Changes to an antibody Fv against a bacterial metallopeptidase family protein

Target sequence: MDRRHFLELVQEVWDGIPEPFASKLENVVLVVEDEPSVELLRSLGLNPSRDTLFGLYQGVPLTQRGATFANHPPDTITIFYRPLVRRYATEQRLRQEIARTIVHEVAHHFGMSETEIRRLGY

Starting Fv, with the heavy and light chains each numbered sequentially: VH: EVQLVQSGAEVKKPGASVKVSCKASGYTFTDSFIHWVRQAPGQGLEWIGYIDPEDGRTTYRRKFQGRVTMTADTSTSTVYMELSSLRSEDTAVYYCARRERKKHYFDYWGQGTLVTVSS VL: DVQVTQSPSSLSASVGDRVTITCRSSQSIQNLLLQNRLSWYLHKPGKAPQLLIYEASKRASGVPDRFSGSGSGTDFTLTISSLQPEDFATYYCQQDYRRLGTFGQGTKVEIK

The two are predicted to dock like this:
């Protein structure tokens, strides 16, 4: 799957994310990058020669935004193109894994239960 | 030709529920989303939510969470919207509207269903 | 939710006038594909809304070319180059970047 098709696919999945996750994506910017950097993988405690990353939620937790924090940049979810297309050969499987990636990054960031996520089919 | 035909006007008392139908024709029913939009007297258009008829998944505007339920019957190509715990401010014309899966606009609309909530 | 705000709320105009309506989004509505996810609808009493413009500037099928849309990011404009009798209606912008269906307040275009 070429990069243009991947962007279309990611956008379609993003638009279709249901509640309770959809409301958590308010003010979250969606970005697609080709690869996670070696520096990024190492900063997350991962081994670049063995590990990769399908997606990442980045933002400042609300507990760290003191009263003097007037404005902040929007949070970001990054989806990594090449790790996903290397692992999943069909559009159907890519759709499922992109959705799962987004939901699990949101759930991890907002402390949502893994049991609830699995019950909703992610 | 695509058509969305809605059920007739309803008069309800506060606290009741209303169920409005939207029958689709002229296209493959499961290939498109059905959205619901309402207009209260003297007000603008207000989006309520949508249903994917293929798998029954729904998304509701937060304001309506817990009060609205949308269902689809593929055997009759019909979507239903049920709004519960009705209040006088729910008096409005309710529209169903089609959105094709890869589009981001409503190309066909139902004729509207007036729901009046009065004591 | 992303909010959209229309201006003006109403206007009076004569047949043949150029009419401009603006819509401002609380944040950018341009997606990964660089599409501005903003649509314009026309609505007359007793009738269903009608799509005029999608993706900020693309005219829907069957819509006369006197209707044009422009803008990008947060600021959008609907222009009617020469107002016709059938154009007296209320116009709505709608963003669909997230949680589809957020409409502006509407702009009523009335006969002067």
């Amino acid at each position: 799957m070429d990069r243009r098709h991947f962007l279309e696919l990611v956008q379609e999945v993003w638009d279709g994310i249901p509640e309770p996750f959809a409301s958590k994506l308010e003010n979250v910017v969606l970005v697609v990058e080709d690869e996670p950097s070696v520096e990024l993988l190492r900063s997350l405690g991962l081994n670049p020669s063995r590990d990769t990353l399908f997606g990442l939620y980045q933002g400042v937790p609300l507990t760290q935004r003191g009263a003097t924090f007037a404005n902040h940049p929007p949070d970001t979810i990054t989806i990594f193109y090449r790790p996903l297309v290397r692992r999943y050969a069909t559009e159907q499987r890519l759709r499922q894994e992109i959705a799962r990636t987004i939901v699990h990054e949101v759930a991890h960031h907002f402390g949502m239960s893994e049991t609830e996520i699995r019950r909703l089919g992610y | 030709e695509v058509q969305l035909v809605q059920s007739g006007a309803e008069v309800k008392k506060p606290g009741a529920s209303v169920k409005v139908s939207c029958k689709a024709s002229g296209y493959t029913f499961t290939d498109s989303f059905i959205h619901w939009v309402r207009q209260a007297p003297g007000q603008g258009l207000e989006w309520i939510g949508y249903i994917d008829p293929e798998d029954g998944r729904t998304t509701y505007r937060r304001k309506f969470q817990g009060r609205v339920t949308m269902t689809a019957d593929t055997s009759t190509s019909t979507v239903y919207m049920e709004l519960s715990s009705l209040r006088s401010e729910d008096t409005a014309v309710y529209y169903c509207a089609r959105r094709e899966r890869k589009k981001h606009y409503f190309d066909y609309w139902g004729q509207g269903t007036l729901v009046t909530v009065s004591s | 939710d992303v909010q959209v705000t229309q201006s003006p709320s109403s206007l009076s105009a004569s047949v043949g006038d150029r009419v401009t309506i603006t819509c401002r989004s609380s944040q950018s509505i341009q997606n990964l594909l660089l599409q501005n996810r903003l649509s314009w609808y026309l609505h007359k009493p007793g009738k269903a809304p009608q799509l005029l413009i999608y993706e900020a500037s693309k005219r829907a099928s069957g819509v006369p070319d006197r209707f044009s849309g422009s803008g990008s990011g947060t600021d959008f404009t609907l222009t009617i180059s020469s107002l016709q009798p059938e154009d007296f209606a209320t116009y709505y912008c709608q963003q669909d970047y997230r949680r589809l269906g957020t409409f502006g307040q509407g702009t009523k275009v009335e006969i002067k």

All structures and binding outcomes here are computed predictions, not laboratory measurements.

1. Heavy R57 grazes target P18 and Y122, while light G101 has no consistent contact with the target. How does heavy R57E/light G101A rate for binding? Very harmful, by prediction, so the starting design stays. Neither new residue engages the target. Light Q27 gains a hydrogen bond to the target N27 backbone, and light R98 loses one to the target L25 backbone. The charge reversal may be responsible, but the two changes cannot be separated.

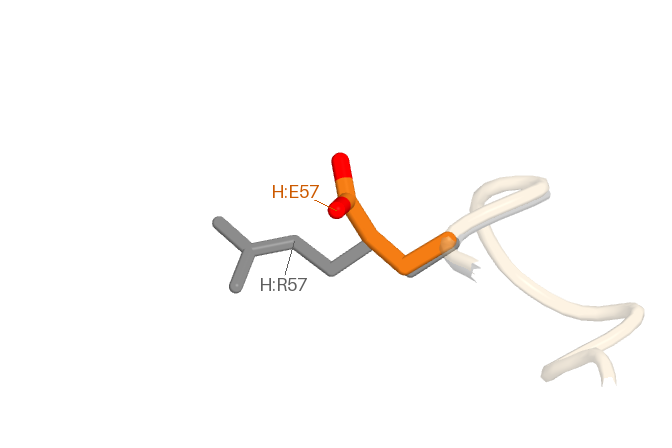
Heavy R57E, with the old binder laid onto the new pose, the old side chain gray and the new one orange; target residues, blue in close-ups, are too distant to draw here. These views use one predicted model apiece and draw its polar contacts as dashes; the text counts only contacts that most of the models share.

2. In CDR-L3, light Y97 brushes target D15 and light R99 rests against target A22. Is light Y97R/R99N worth making? Probably, yes. A gain in binding is predicted, and both changes are carried forward. Light R97 hydrogen-bonds to the backbone of target L25, E26 and V28, while light N99 just reaches target D15. Light R98 gains packing against target D15 and loses its hydrogen bond to target L25. Arginine's long reach and hydrogen-bond donors suit exposed backbone carbonyls, which may explain the gain, though neither change is tested alone.

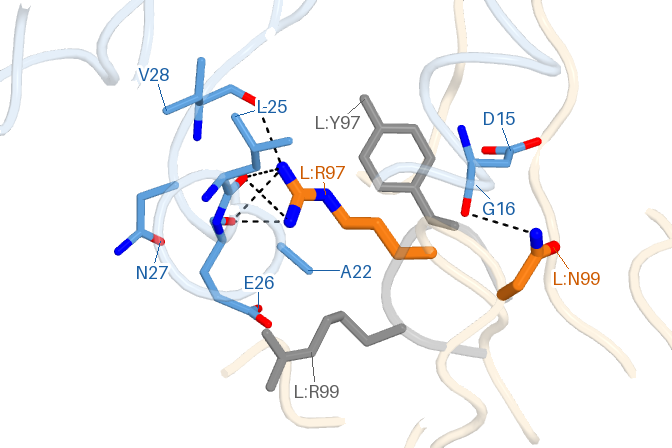
Light Y97R/R99N with target D15, A22, L25, E26 and V28.

3. Light N31, in CDR-L1, lies against target Q11. Which direction does binding move with light N31D? Upward, in the prediction, and this mutant becomes the best design so far. The similarly sized aspartate keeps the same contact, while light L32 loses its packing with target V31 and light L33 with target Q11. These contacts do not explain the gain.

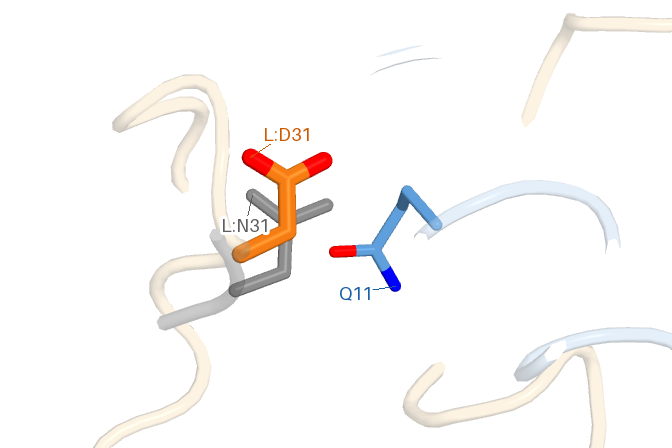
Light N31D with target Q11.

4. Light R37 forms a salt bridge with target D15. Light R98 lies against target W14, D15 and L25 and hydrogen-bonds to the target A22 backbone. Would light R37A/R98K be a stronger or a weaker candidate? Far weaker, the prediction suggests, and it is set aside. The Fv can no longer be placed reliably on the target. Alanine cannot form a salt bridge and lysine lacks arginine's flat guanidinium group, so either loss could contribute.

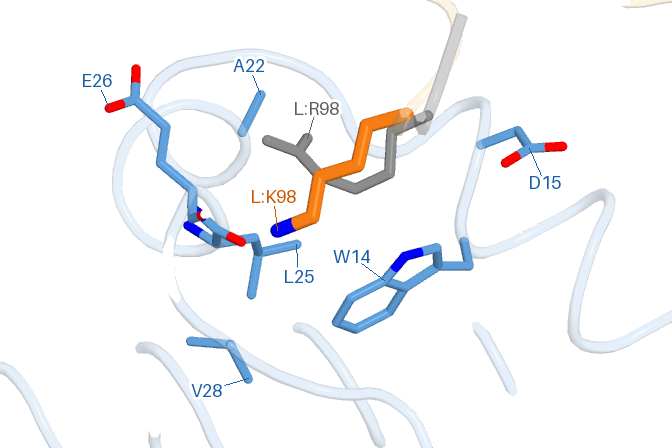
Light R98K laid onto the earlier design's pose, with target W14, D15, A22 and L25.

5. Light Q27 skims target E26 and N27, and light L33 sits against L7 and E8 on a target helix. With light Q27I/L33H, would the complex be more or less stable? Much less stable, as modelled, so neither change is kept. No dependable binding arrangement emerges. A polar histidine ring may fit poorly beside target L7, and isoleucine removes a side chain able to hydrogen-bond.

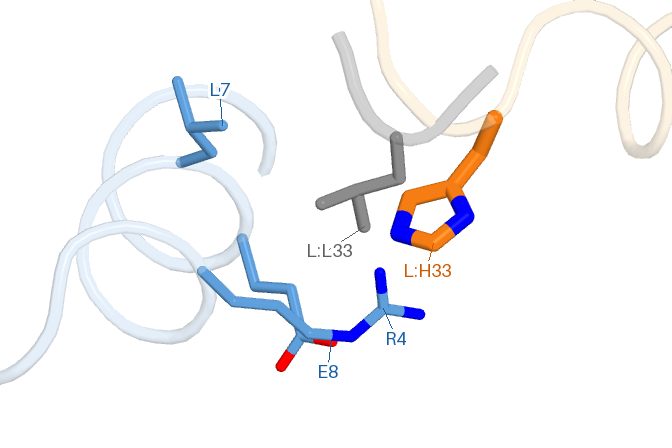
Light L33H with target R4, L7 and E8.

6. Heavy Y50, in CDR-H2, makes only glancing contact with target D15. How does heavy Y50R rate as a change? Most likely harmful to predicted binding, so the tyrosine stays. The arginine finds no lasting partner, despite the nearby acid. Light L32 regains target V31, and light R98 trades its packing against target D15 for a hydrogen bond to the target W14 backbone. The added charge may disturb its neighbors without earning a salt bridge.

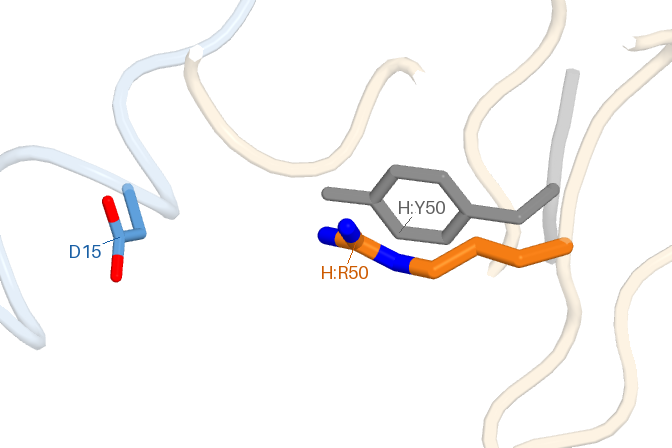
Heavy Y50R with target D15.

7. Light L32 nestles among target V10, Q11, L30 and V32, with a backbone hydrogen bond to Q11. Light R98 contacts target W14, D15, A22 and L25. Is light L32S/R98F worth making? Probably not; binding is predicted to fall sharply, and the mutant is dropped. Its position on the target is uncertain. Serine is probably too small and polar for the hydrophobic patch, and phenylalanine cannot donate arginine's hydrogen bond, but their shares of the loss are unknown.

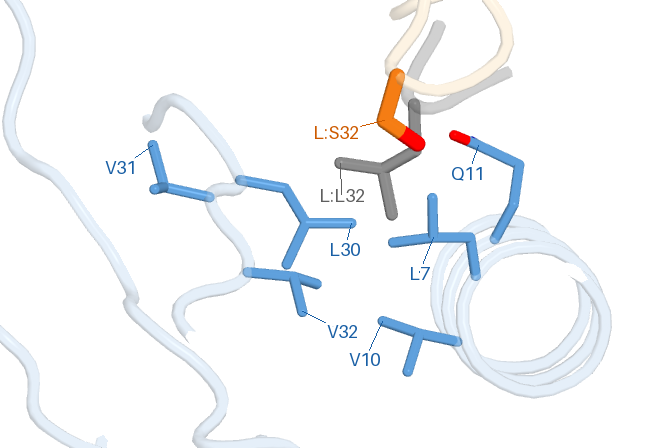
Light L32S laid onto the earlier design's pose, with target V10, Q11, L30 and V32.

8. Light R98 spans target W14, D15 and L25 and bonds to the target A22 backbone. Which way does binding move with light R98K alone? Downward, by prediction, so the arginine stays. The lysine only grazes target L25 and E26, although light N99 gains a hydrogen bond to the target D15 backbone. Positive charge alone seems insufficient here. The loss is smaller than in mutant 4, suggesting that light R37A adds harm there.

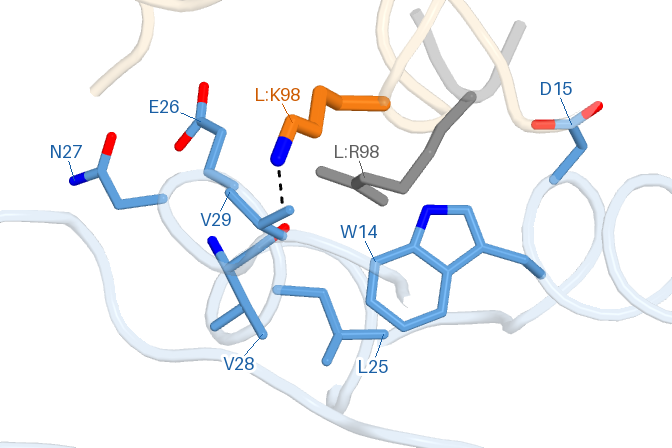
Light R98K with target W14, D15, L25 and E26.

9. Light R37, in CDR-L1, pairs with the negative charge of target D15. Would light R37S make a stronger or a weaker candidate? A much weaker one is expected, and the change is discarded. No trustworthy bound structure is found. Serine is short and uncharged, so the missing salt bridge is the likely cause.

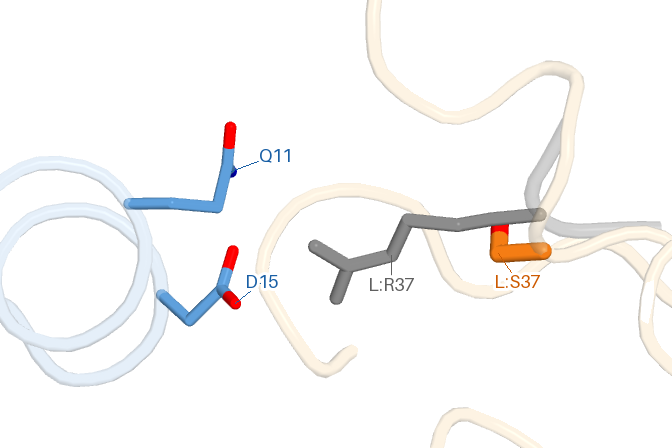
Light R37S laid onto the earlier design's pose, with target Q11 and D15.

10. In the best design so far, heavy K102 of CDR-H3 leans on target E12, and light N99 on target D15. With heavy K102N/light N99K, would the complex be more or less stable? Far less stable, as computed, and neither change is kept. Both new residues retain only marginal contact with those partners. Asparagine lacks the reach and charge that suit a glutamate, and the new lysine makes no salt bridge in return; either change may be costly.

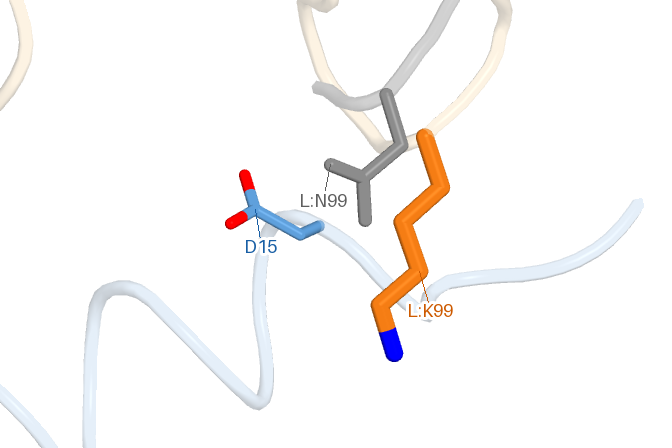
Light N99K with target D15.

11. Heavy Y50 brushes target D15, and light D31 rests against target Q11. How does heavy Y50D/light D31Q rate for binding? Very harmful, according to the prediction, so both changes are dropped. The binding geometry becomes uncertain. An aspartate near target D15 could be repelled, and the longer glutamine might fit less well beside target Q11.

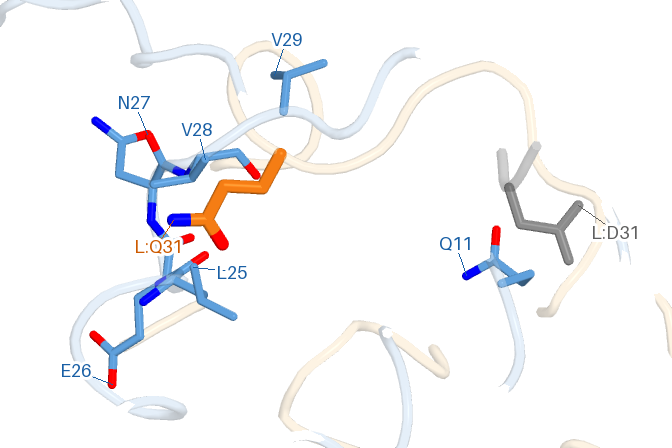
Light D31Q laid onto the earlier design's pose, with target Q11 and L25 through V29.

12. Light R98 covers target W14, D15 and L25 while hydrogen-bonding to target A22. Is light R98Q worth making? Probably not; a large fall in binding is predicted, and the arginine stays. The Fv has no reliable placement. Glutamine can donate hydrogen bonds but is shorter and neutral. Since lysine costs less, both charge and arginine's shape probably matter.

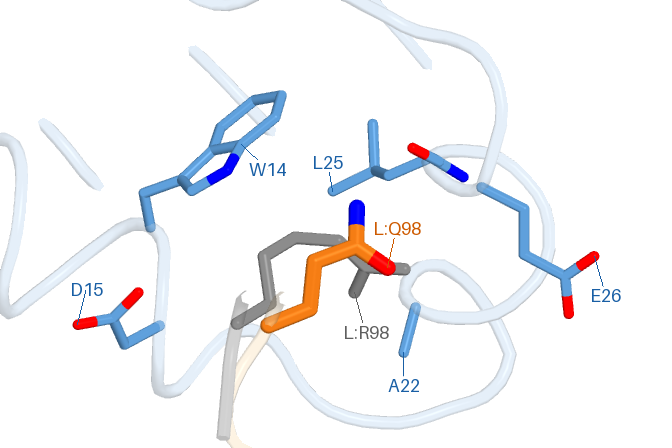
Light R98Q laid onto the earlier design's pose, with target W14, D15, A22 and L25.

13. Heavy H104 just reaches target D15, while light L32 fits against target V10, Q11, L30 and V32. Which direction does binding move with heavy H104K/light L32N? Steeply downward, as modelled, and the mutant is set aside. Its contacts cannot be assigned with confidence. As in mutant 7, a polar residue replaces a leucine facing hydrophobic side chains, a plausible cause, though the heavy chain change may contribute.

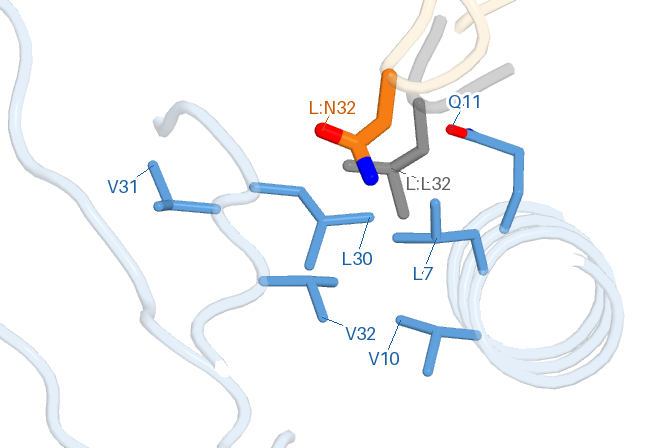
Light L32N with target V10, Q11, L30 and V32.

14. Light R37 bridges to target D15, and light R97 hydrogen-bonds to the backbone of target E26 and V28. Would light R37N/R97N be a stronger or a weaker candidate? Much weaker, by prediction, so both arginines remain. No convincing complex emerges. Asparagine has no charge for the salt bridge and is probably too short to reach that stretch of backbone.

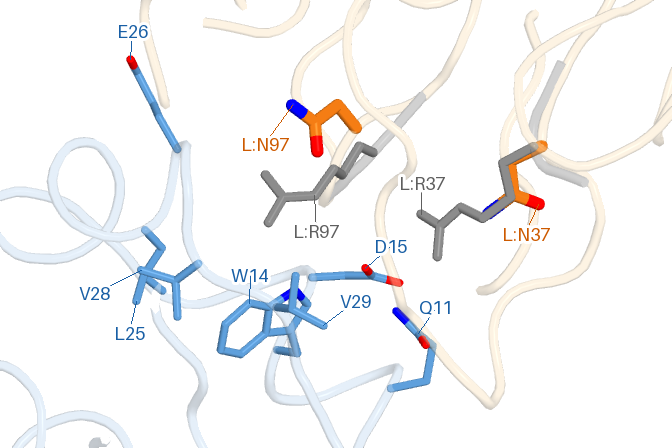
Light R37N/R97N laid onto the earlier design's pose, with target D15, L25, E26 and V28.

15. Light R37 offers its positive charge to target D15. With light R37Y, would the complex be more or less stable? It is predicted to be far less stable, and the change is not kept. The bound position is again unclear. A large neutral residue fares as poorly as small serine, which points to a need for the charge pair rather than for bulk.

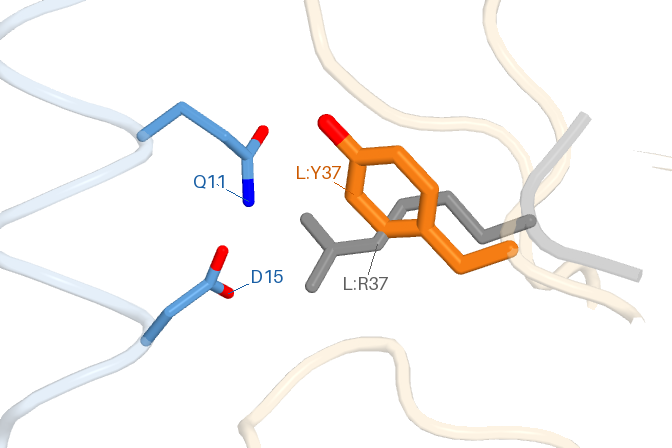
Light R37Y with target Q11 and D15.

16. Light L33 presses against target L7 and E8. How does light L33V rate as a change? Very harmful to computed binding, so the leucine stays. The Fv cannot be positioned with confidence. Valine is also hydrophobic, but it is shorter and branches nearer the backbone, so it may miss the helix or reshape the loop.

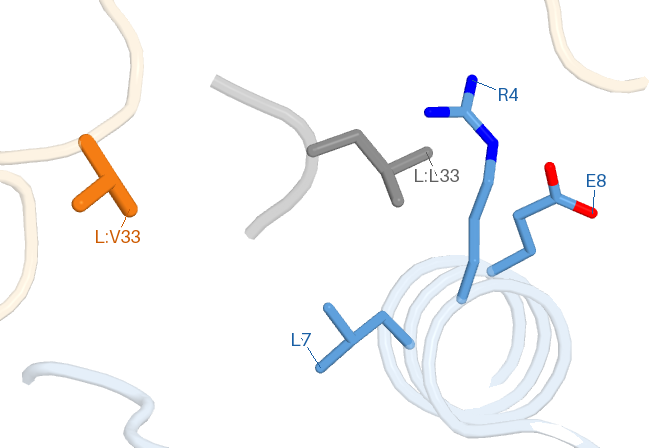
Light L33V laid onto the earlier design's pose, with target R4, L7 and E8.

17. Neither heavy R99 in CDR-H3 nor light L100 in CDR-L3 keeps contact with the target. Is heavy R99K/light L100R worth making? Probably, yes. Binding is predicted to improve, and this becomes the best design so far. Neither new residue engages the target steadily, but light L32 regains its packing with target V31. An indirect effect on the loops is possible, though the contacts do not establish a cause.

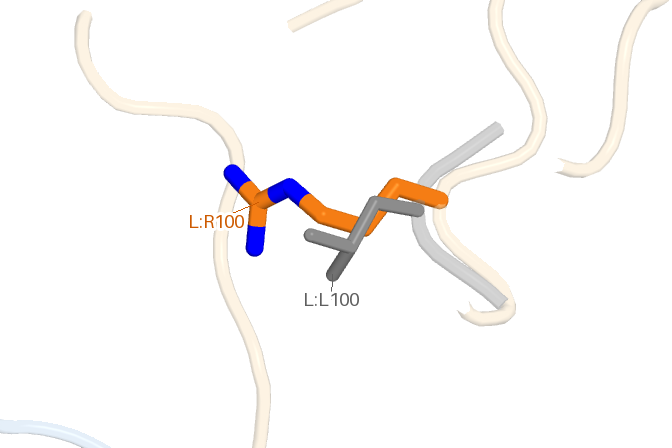
Light L100R, with no target residue close enough to draw.

The best design overall carries heavy R99K and light N31D/Y97R/R99N/L100R. It is predicted to bind far better than the starting Fv, with a confidently modelled interface.

Final sequence: VH: EVQLVQSGAEVKKPGASVKVSCKASGYTFTDSFIHWVRQAPGQGLEWIGYIDPEDGRTTYRRKFQGRVTMTADTSTSTVYMELSSLRSEDTAVYYCARKERKKHYFDYWGQGTLVTVSS VL: DVQVTQSPSSLSASVGDRVTITCRSSQSIQDLLLQNRLSWYLHKPGKAPQLLIYEASKRASGVPDRFSGSGSGTDFTLTISSLQPEDFATYYCQQDRRNRGTFGQGTKVEIK

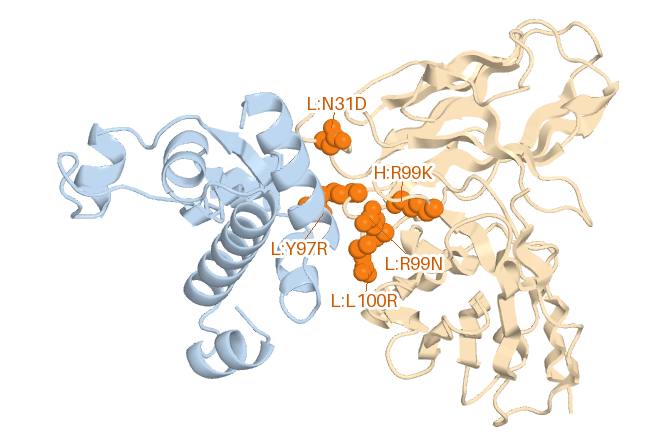
The whole final complex, with the target pale blue, the binder pale orange and side chains that differ from the start as orange spheres.

The predictions favor an interface carried mainly by CDR-L1 and CDR-L3. Single changes give the clearest support to light R37 for its salt bridge with target D15, light R98 against target W14, A22 and L25, and light L33 against target L7 and E8. They also favor aspartate over asparagine at light 31, beside target Q11. Paired changes suggest, less directly, keeping leucine at light 32 on the hydrophobic patch of target V10, L30, V31 and V32, and arginine at light 97 to reach the backbone of target L25, E26 and V28.

Around this core, the final model has salt bridges from heavy K102 to target E12 and from heavy R62 to target E26. Hydrogen bonds join heavy R57 to target G16, light D1 to target E26, and light Q27 to target E26 and N27.

The predictions disfavor neutral replacements for light R37 and R98, shorter or more polar replacements for light L32 and L33, and the charged residues tried at heavy 50. Even conservative changes such as light R98K and L33V lower predicted binding, so side-chain length and shape appear to matter along with charge and hydrophobicity.